An aspartate set among arginines and leucines marked the binding site on this target, a tRNA-(ms[2]io[6]A)-hydroxylase (MiaE)-like protein from Actinomycetes.

Target sequence: MVTLFPRRKKRPSPTRHRSRRPNPDQVVNRVGLSELTPEFPRFLGQAAYLQLSFFENLSRAVTGAPTTASKEALSKVAAIALARHHALVAELEKLGRDPSEAMEPFVAEIDAFQVRTRGSDWSETLLAYYVESGILDDGFVNIAEGFDREQAERIAELLDDDEPSTLISGQLRAAIGENPRLASRLALYGRRLVGDVLLLARSGLDLPEDTAPDDERLEPVLTELIADHTRRMDDLGLTA

Starting minibinder: MKKPKSEESRLRMKYAYKAMAKAMPKKMKEVGGDLSYVFKDPKISYEYFIKIFKKFYKKIGEPEEYEEFIDYF

The two are predicted to dock like this:
């Protein structure tokens, strides 16, 4: 027997913000989110194309990386994005859907998003990924709560892995340590792109296009995404 | 289907402001802004929103950074 102590049960406690999922207050919000959850194939198409776009951006960043160690770290993150893309494609194939057709409705919007948010150098490219994958992957996991339990669990298992963000934040902290002036530039850049990222996160919901920006159903979702984004930026020593 | 470009730019700017105000609530209070009315009241003019946004940005950065930020949207 591995040494499994009997479980401790004590609670742990409590700081609370916990994340397991969900807490009772968030259950109320997620009931509202299941009204906003799109059909599963549409969800898969958007998510699959986004992960492919992350892979493309990360692959370009490998070229600009300052060291072989940085190239290796970025290639691991790009490989994870590509593997996520392939897993989402496999879900589409299990449903009998053509992945290219499922992704096509999202190509124009995501390509335009990438042009607007593209970083001007290696460091901005990494920060764009850190901010974008943080908000958007959280958003997809939240949306997926509206699917049946097995589907929701597969999506969370796929996207709720922090290894990519840990690798990217390690590279960013090292770059900031070597050039402290970089911190204020990256903070400004991150603040500029968050509007685009939140607008794309909203597009993952099943909402009429004329939905007000302050719709009561959106506010809890946006608040949670922003809080978690702020925490990730604080982890870099940056003000969101 | 796409929204008109100016509508998308306004949404992006409102969401960016929302994120900054939530991240920096003390600076939000210093400019006297109640963030909720900026989003909830359709009568709030775009010019007034920009005025609040400019004040808020001065609290978090330099005026030159504000101009660059606005040009992004």
């Amino acid at each position: 027997m591995v040494t499994l102590f009997p479980r401790r049960k004590k609670r742990p406690s409590p700081t609370r913000h916990r994340s397991r999922r969900p807490n009772p207050d968030q259950v109320v919000n997620r009931v509202g989110l299941s009204e906003l959850t799109p059909e599963f194939p549409r969800f898969l198409g958007q998510a699959a194309y986004l992960q492919l776009s992350f892979f493309e951006n990360l692959s370009r960043a490998v070229t600009g990386a300052p060291t072989t160690a940085s190239k290796e770290a970025l290639s691991k993150v790009a490989a994870i994005a590509l593997a996520r893309h392939h897993a989402l494609v496999a879900e589409l194939e299990k449903l009998g859907r053509d992945p290219s057709e499922a992704m096509e409705p999202f190509v124009a919007e995501i390509d335009a998003f990438q042009v607007r948010t593209r970083g001007s150098d290696w460091s901005e490219t990494l920060l764009a990924y850190y901010v974008e994958s943080g908000i958007l992957d959280d958003g997809f996991v939240n949306i997926a709560e509206g699917f049946d339990r097995e589907q929701a669990e597969r999506i969370a298992e796929l996207l709720d892995d922090d290894e990519p963000s840990t690798l990217i934040s390690g590279q960013l902290r090292a770059a900031i340590g070597e050039n402290p002036r970089l911190a204020s530039r990256l903070a400004l850049y991150g603040r500029r792109l968050v509007g685009d990222v939140l607008l794309l996160a909203r597009s993952g919901l099943d909402l009429p296009e004329d939905t007000a920006p302050d719709d009561e159903r959106l506010e809890p979702v946006l608040t949670e995404l922003i809080a978690d984004h702020t925490r990730r930026m604080d982890d870099l020593g940056l003000t969101a | 289907m796409k929204k008109p470009k100016s509508e998308e730019s306004r949404l992006r700017m409102k969401y960016a402001y929302k994120a900054m105000a939530k991240a920096m609530p003390k600076k939000m209070k210093e400019v006297g802004g109640d963030l909720s009315y900026v989003f909830k009241d359709p009568k709030i003019s775009y010019e007034y929103f920009i005025k609040i946004f400019k004040k808020f940005y001065k609290k978090i950065g330099e005026p030159e950074e504000y101009e660059e930020f606005i040009d992004y949207f």

The binder had 73 residues, so every residue numbered above 100 here is the target's. That aspartate, Asp196, initially paired with the binder's Arg12 and Tyr72. All structures and outcomes came from computational prediction and assessment of the interface, not from measurement. Each candidate was compared with its parent, the best design up to that point.

## Candidate 1

Ala19→Met, Phe39→Tyr and Glu68→Asp came together. Ala19 had rested against Val194 and Ile226, Phe39 had touched Asp214, and Glu68 had formed a salt bridge with Arg192.

The result was a poorer predicted binder and was dropped. Met19 reached Arg191, Val194 and Ala240, while Tyr39 and Asp68 only grazed the old partners. Methionine may have been too bulky, though its effect was not isolated.

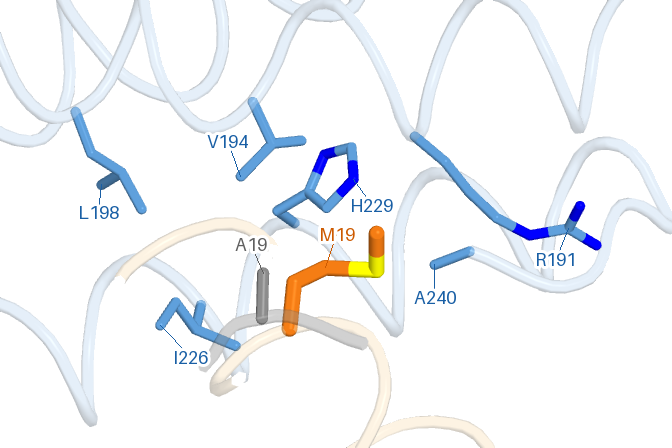
Ala19→Met, with the old side chain in gray, the new in orange, and target residues including Arg191, Val194 and Ile226 in blue. Here and below, any dashes link polar atoms that lie close in one sampled model; the text follows the consensus of the predictions, so the two can differ.

## Candidate 2

Leu11→Glu replaced a residue lying against Leu199 and Pro213, and Met24→His changed a loop residue touching Thr239.

The calculation favored the pair, and both were kept. Glu11 scarcely reached Leu199, but His24 hydrogen-bonded to the backbone of Ala240. That polar anchor at the target's C-terminus plausibly helped, although either mutation could have been responsible.

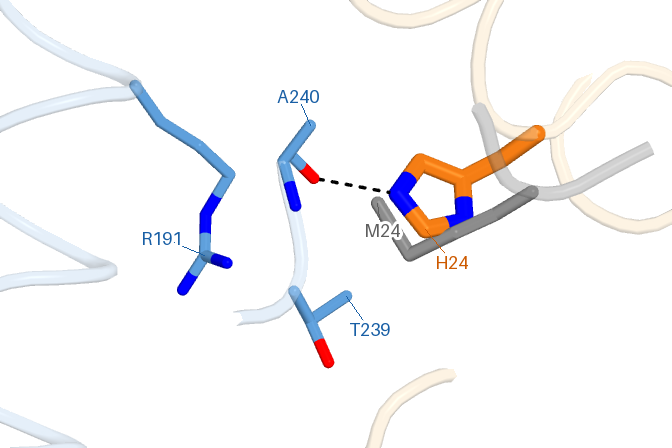
Met24→His beside the target's Arg191, Thr239 and Ala240.

## Candidate 3

Next came Arg12→Tyr, Tyr15→Asp and Phe69→Trp. Arg12 had paired with Asp196, Tyr15 had nestled among Leu198, Leu199 and Leu222, and Phe69 had covered Leu188, Arg191 and Arg192.

These mutations were predicted to diminish binding sharply, so the parent stayed. The variant could not be placed reliably on the target. Removing a salt bridge and putting a carboxylate among leucines were both likely costs.

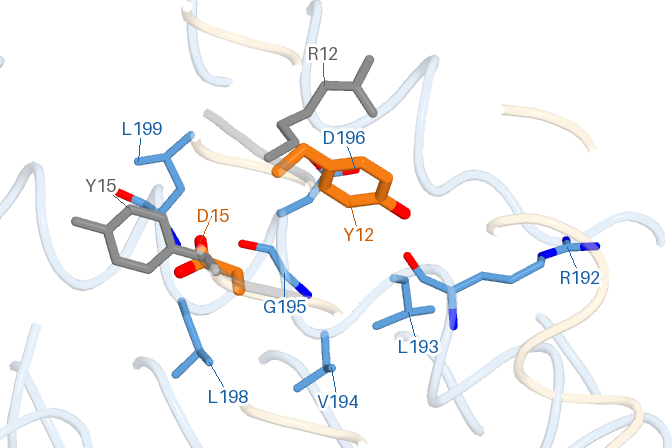
Tyr15→Asp and Arg12→Tyr laid onto the parent's pose, near the target's Asp196, Leu198 and Leu199.

## Candidate 4

The lone mutation Lys18→Phe altered a first-helix lysine that had touched Pro213 and Leu222 and formed a salt bridge with Glu219.

This was a better predicted binder and became the parent. Phe18 lay against all three residues plus Ile226. The largely nonpolar patch apparently gained more from a hydrophobic ring than from an ion pair at its edge.

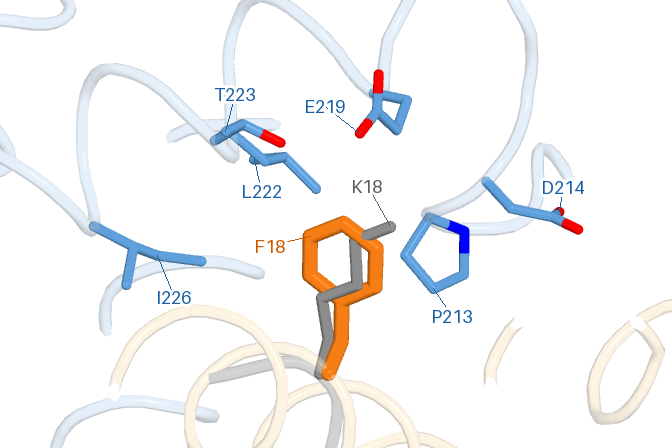
Lys18→Phe among the target's Pro213, Glu219, Leu222 and Ile226.

## Candidate 5

Lys14→Val, Tyr15→Val and Tyr57→Gln were combined. Lys14 had touched Pro213, Tyr15 had spanned the leucine patch and hydrogen-bonded to Arg202 and the Thr211 backbone, and Tyr57 had met Leu188 and Arg191.

The calculation strongly disfavored the set, which was discarded. Val14 hardly met Pro213, Val15 lost Pro213, Leu222 and the hydrogen bonds, and Gln57 retained only a hydrogen bond to Arg191. The smaller side chains probably left hydrophobic surface uncovered.

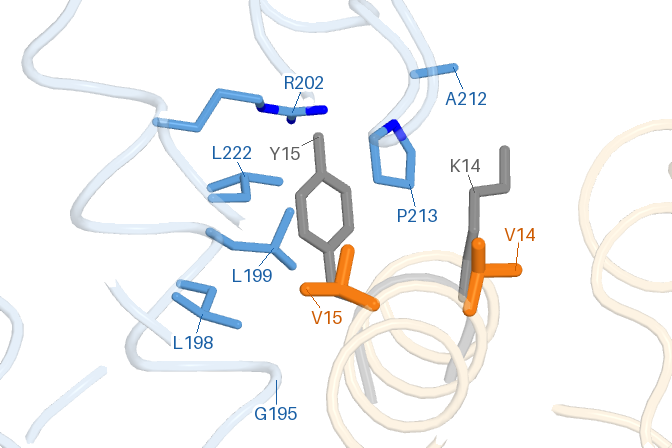
Tyr15→Val and Lys14→Val with the target's Leu198, Leu199, Arg202 and Pro213.

## Candidate 6

Glu11→Leu was paired with Lys40→Arg. In this parent, Glu11 had touched Leu199 and formed a salt bridge with Arg202, while Lys40 had just brushed Asp214.

Predicted binding was essentially unchanged, and the parent remained. Leu11 contacted Leu199 and Asp210, and Arg40 formed a salt bridge with Asp214. The gains and losses may have cancelled, or neither position mattered much.

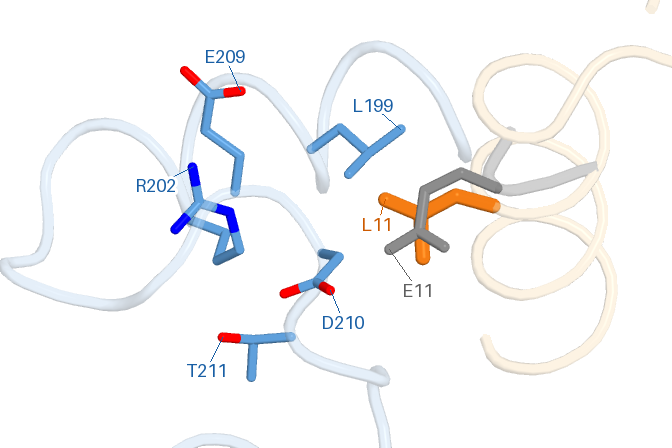
Glu11→Leu near the target's Leu199, Arg202 and Asp210.

## Candidate 7

Glu7→Lys, Met28→Phe and Ile50→Val fell in the first, second and fourth helices, at positions without lasting target contact.

Together they were predicted to boost binding, and all were carried forward. The new residues made no lasting contact either, though Tyr15 now reached Leu218. The contacts did not clearly explain the gain.

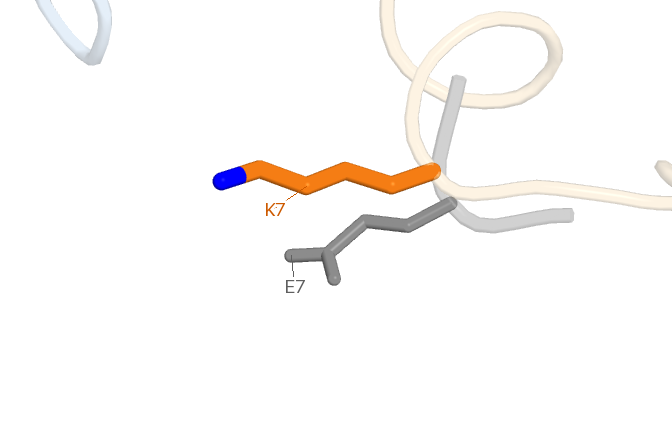
Glu7→Lys, with no target residue close enough to draw.

## Candidate 8

This candidate carried Phe18→Lys, His24→Asn, Ile60→Thr and Glu62→Leu. Phe18 had covered the Leu222 patch, His24 had held the Ala240 backbone, Ile60 had skimmed Arg191, and Glu62 had formed a salt bridge with that arginine.

It was a far poorer predicted binder and was set aside. No dependable binding geometry emerged. Losing the ring likely contributed, given candidate 4, but the other mutations could have added to the damage.

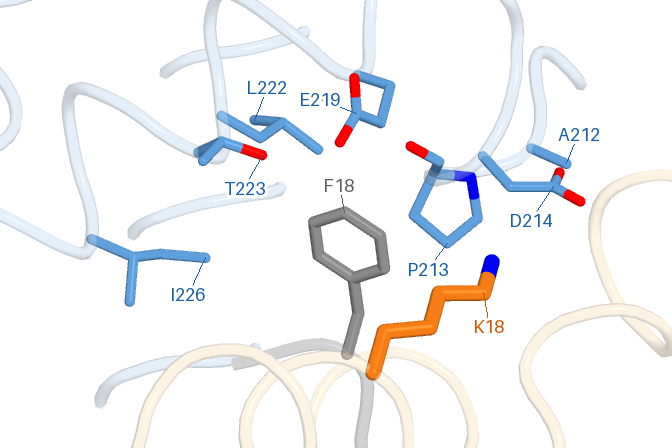
Phe18→Lys laid onto the parent's pose, beside the target's Pro213, Glu219 and Leu222.

## Candidate 9

Glu11→Leu, Phe18→Arg and Glu62→Lys changed residues that had contacted Leu199, the Leu222 patch and Arg191, respectively.

Predicted binding diminished greatly, leaving the parent in place. Leu11 still touched Leu199, Arg18 paired with Glu219 but lost Pro213, and Lys62 left Arg191 for a hydrogen bond to Ser184. Charge again seemed a poor substitute for the ring, and a lysine near Arg191 may also have been repelled.

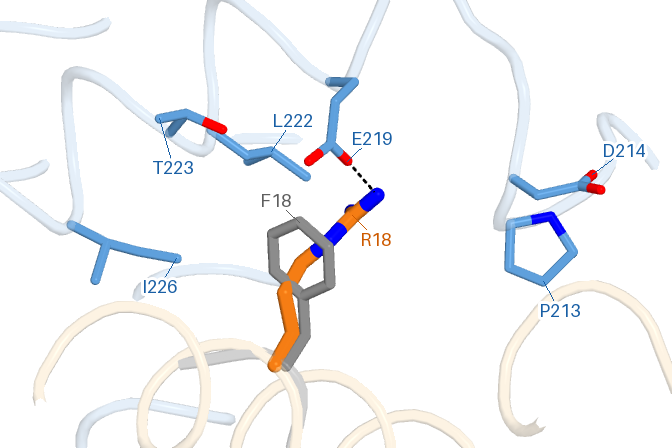
Phe18→Arg with the target's Pro213, Glu219, Leu222 and Ile226.

## Candidate 10

Tyr46→Phe removed a hydroxyl from a fourth-helix residue that had no persistent contact with the target.

The calculation was indifferent, so Tyr46 stayed. Phe46 also sat outside the interface, suggesting that the hydroxyl had little bearing on it.

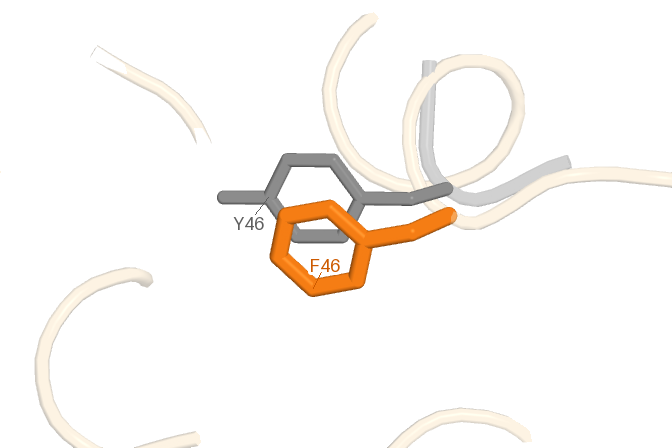
Tyr46→Phe, with no target residue near enough to show.

## Candidate 11

The mutations were Phe18→Ser, Phe39→Leu, Ile60→Gln and Glu62→Asp. Both phenylalanines had touched Pro213, with Phe18 extending to Glu219, Leu222 and Ile226, while Ile60 and Glu62 had sat by Arg191.

This combination was heavily disfavored by the calculation and went no further. Ser18 retained only Pro213, and Leu39 kept Pro213 and Asp214. Gln60 hydrogen-bonded to Arg191, and Asp62 switched to Arg181. The new polar contacts apparently could not repay the lost hydrophobic packing.

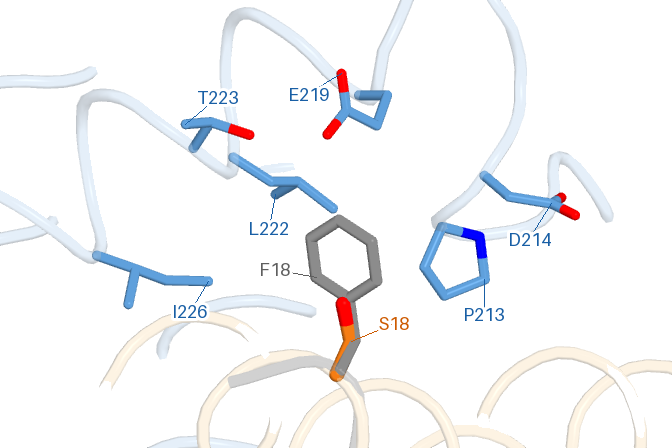
Phe18→Ser facing the target's Pro213, Leu222 and Ile226.

## Candidate 12

Glu11→Arg, Ala19→Ile and Phe39→Leu were tried together. Glu11 had leaned on Leu199, Ala19 on Ile226, and Phe39 on Pro213 and Asp214.

A poorer predicted binder resulted, and the parent was retained. Arg11 lay close to Arg202, Ile19 added Val194 and Leu198, and Leu39 shifted to Asp215, Glu216 and Glu219. Repulsion between the arginines or crowding at position 19 could have explained the decline.

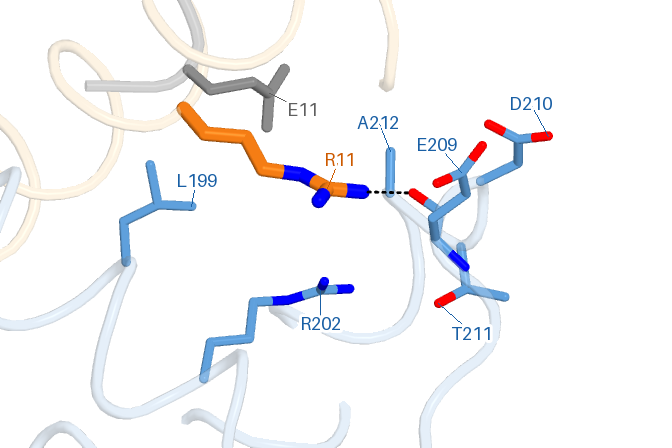
Glu11→Arg near the target's Leu199 and Arg202.

## Candidate 13

Phe18→Tyr, His24→Gln and Tyr37→Lys altered, respectively, the ring on the Leu222 patch, the partner of the Ala240 backbone, and a residue outside the interface.

They were predicted to diminish binding and were not kept. Tyr18 held Pro213, Leu222 and Ile226 but lost Glu219, Gln24 lacked the backbone hydrogen bond, and Lys37 made no lasting contact. The missing bond or the added hydroxyl may have been the cost.

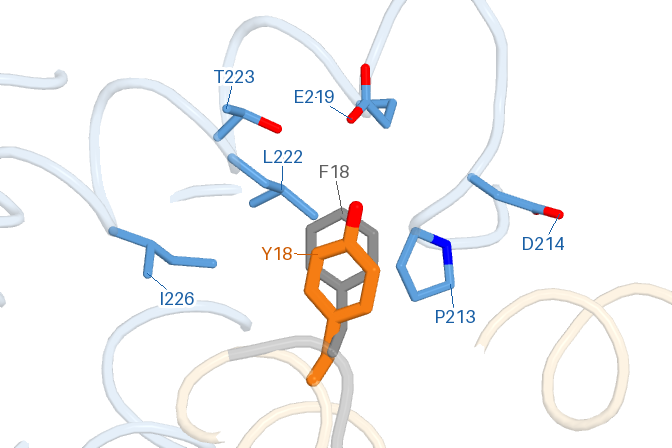
Phe18→Tyr beside the target's Pro213, Glu219, Leu222 and Ile226.

## Candidate 14

Phe53→Tyr added a hydroxyl to a fourth-helix residue with no sustained target contact.

The calculation disfavored it, so Phe53 remained. Tyr53 did not engage the target either, yet Tyr15 lost Pro213, Leu218 and its bond to Thr211. Altered packing within the binder may have shifted the first helix.

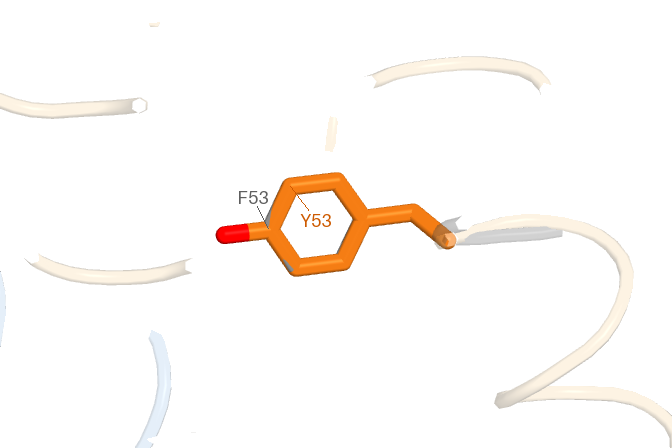
Phe53→Tyr, with no target residue within drawing range.

## Candidate 15

Pro4→Phe, Phe39→Thr, Lys59→Leu and Glu68→Thr came as a group. Pro4 and Lys59 had lacked regular target contacts, Phe39 had touched Pro213 and Asp214, and Glu68 had met Leu188 and paired with Arg192.

The group gave a better predicted binder and was adopted. Phe4 and Leu59 stayed off the interface, Thr39 only brushed Ala212 and Asp214, and Thr68 kept Leu188 without the salt bridge. Lys14, Phe18 and Lys22 gained contacts, so the first helix may have settled more snugly, though no single mutation could be credited.

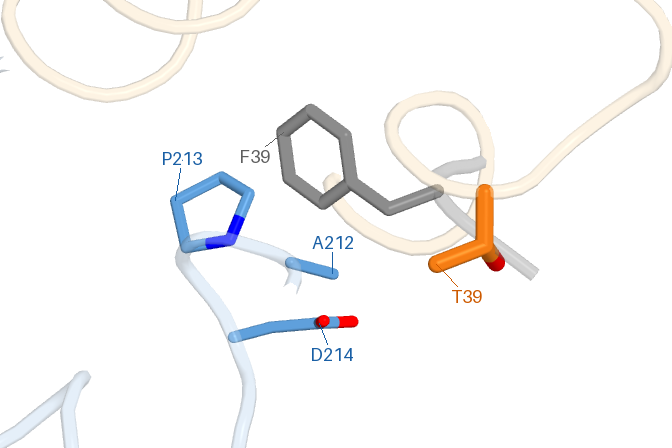
Phe39→Thr near the target's Ala212, Pro213 and Asp214.

## What the predictions favored

Candidate 15 was the best overall and a far better predicted binder than the start. It carried the mutations of candidates 2, 4 and 7 along with its own.

Final sequence: MKKFKSKESRERMKYAYFAMAKAHPKKFKEVGGDLSYVTKDPKISYEYFVKIFKKFYKLIGEPEEYETFIDYF

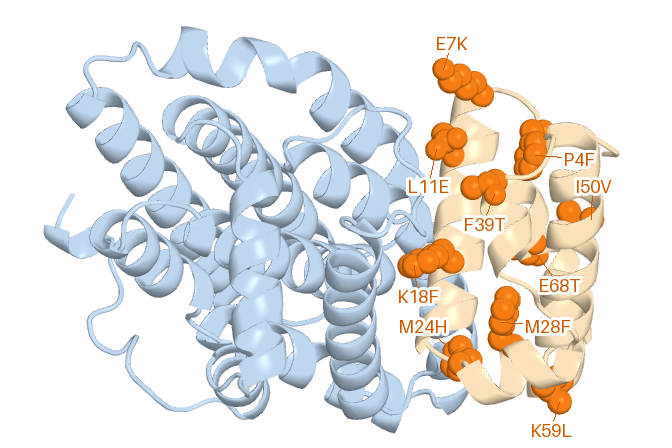
The final complex, with the target in pale blue, the binder in pale orange, and side chains that differ from the start as orange spheres.

The predictions favored aromatic rings on the binder's first helix: Tyr15 against Leu198 and Leu199, and Phe18 across Pro213, Leu222 and Ile226. Phe18 had the cleanest evidence, having been introduced alone. Around them, the best design paired Arg12 with Asp196, His24 with the Ala240 backbone, and Glu62 with Arg191. Tyr57, Phe69 and the never-mutated Tyr72 covered the stretch around Leu188 and Arg192.

Designs with short side chains at 15, charged or small polar ones at 18, bulk at 19, arginine at 11 or no glutamate at 62 were disfavored, although those mutations came bundled with others. Threonine was tolerated at 39 and 68. Away from the interface, the predictions still preferred phenylalanine to tyrosine at 53.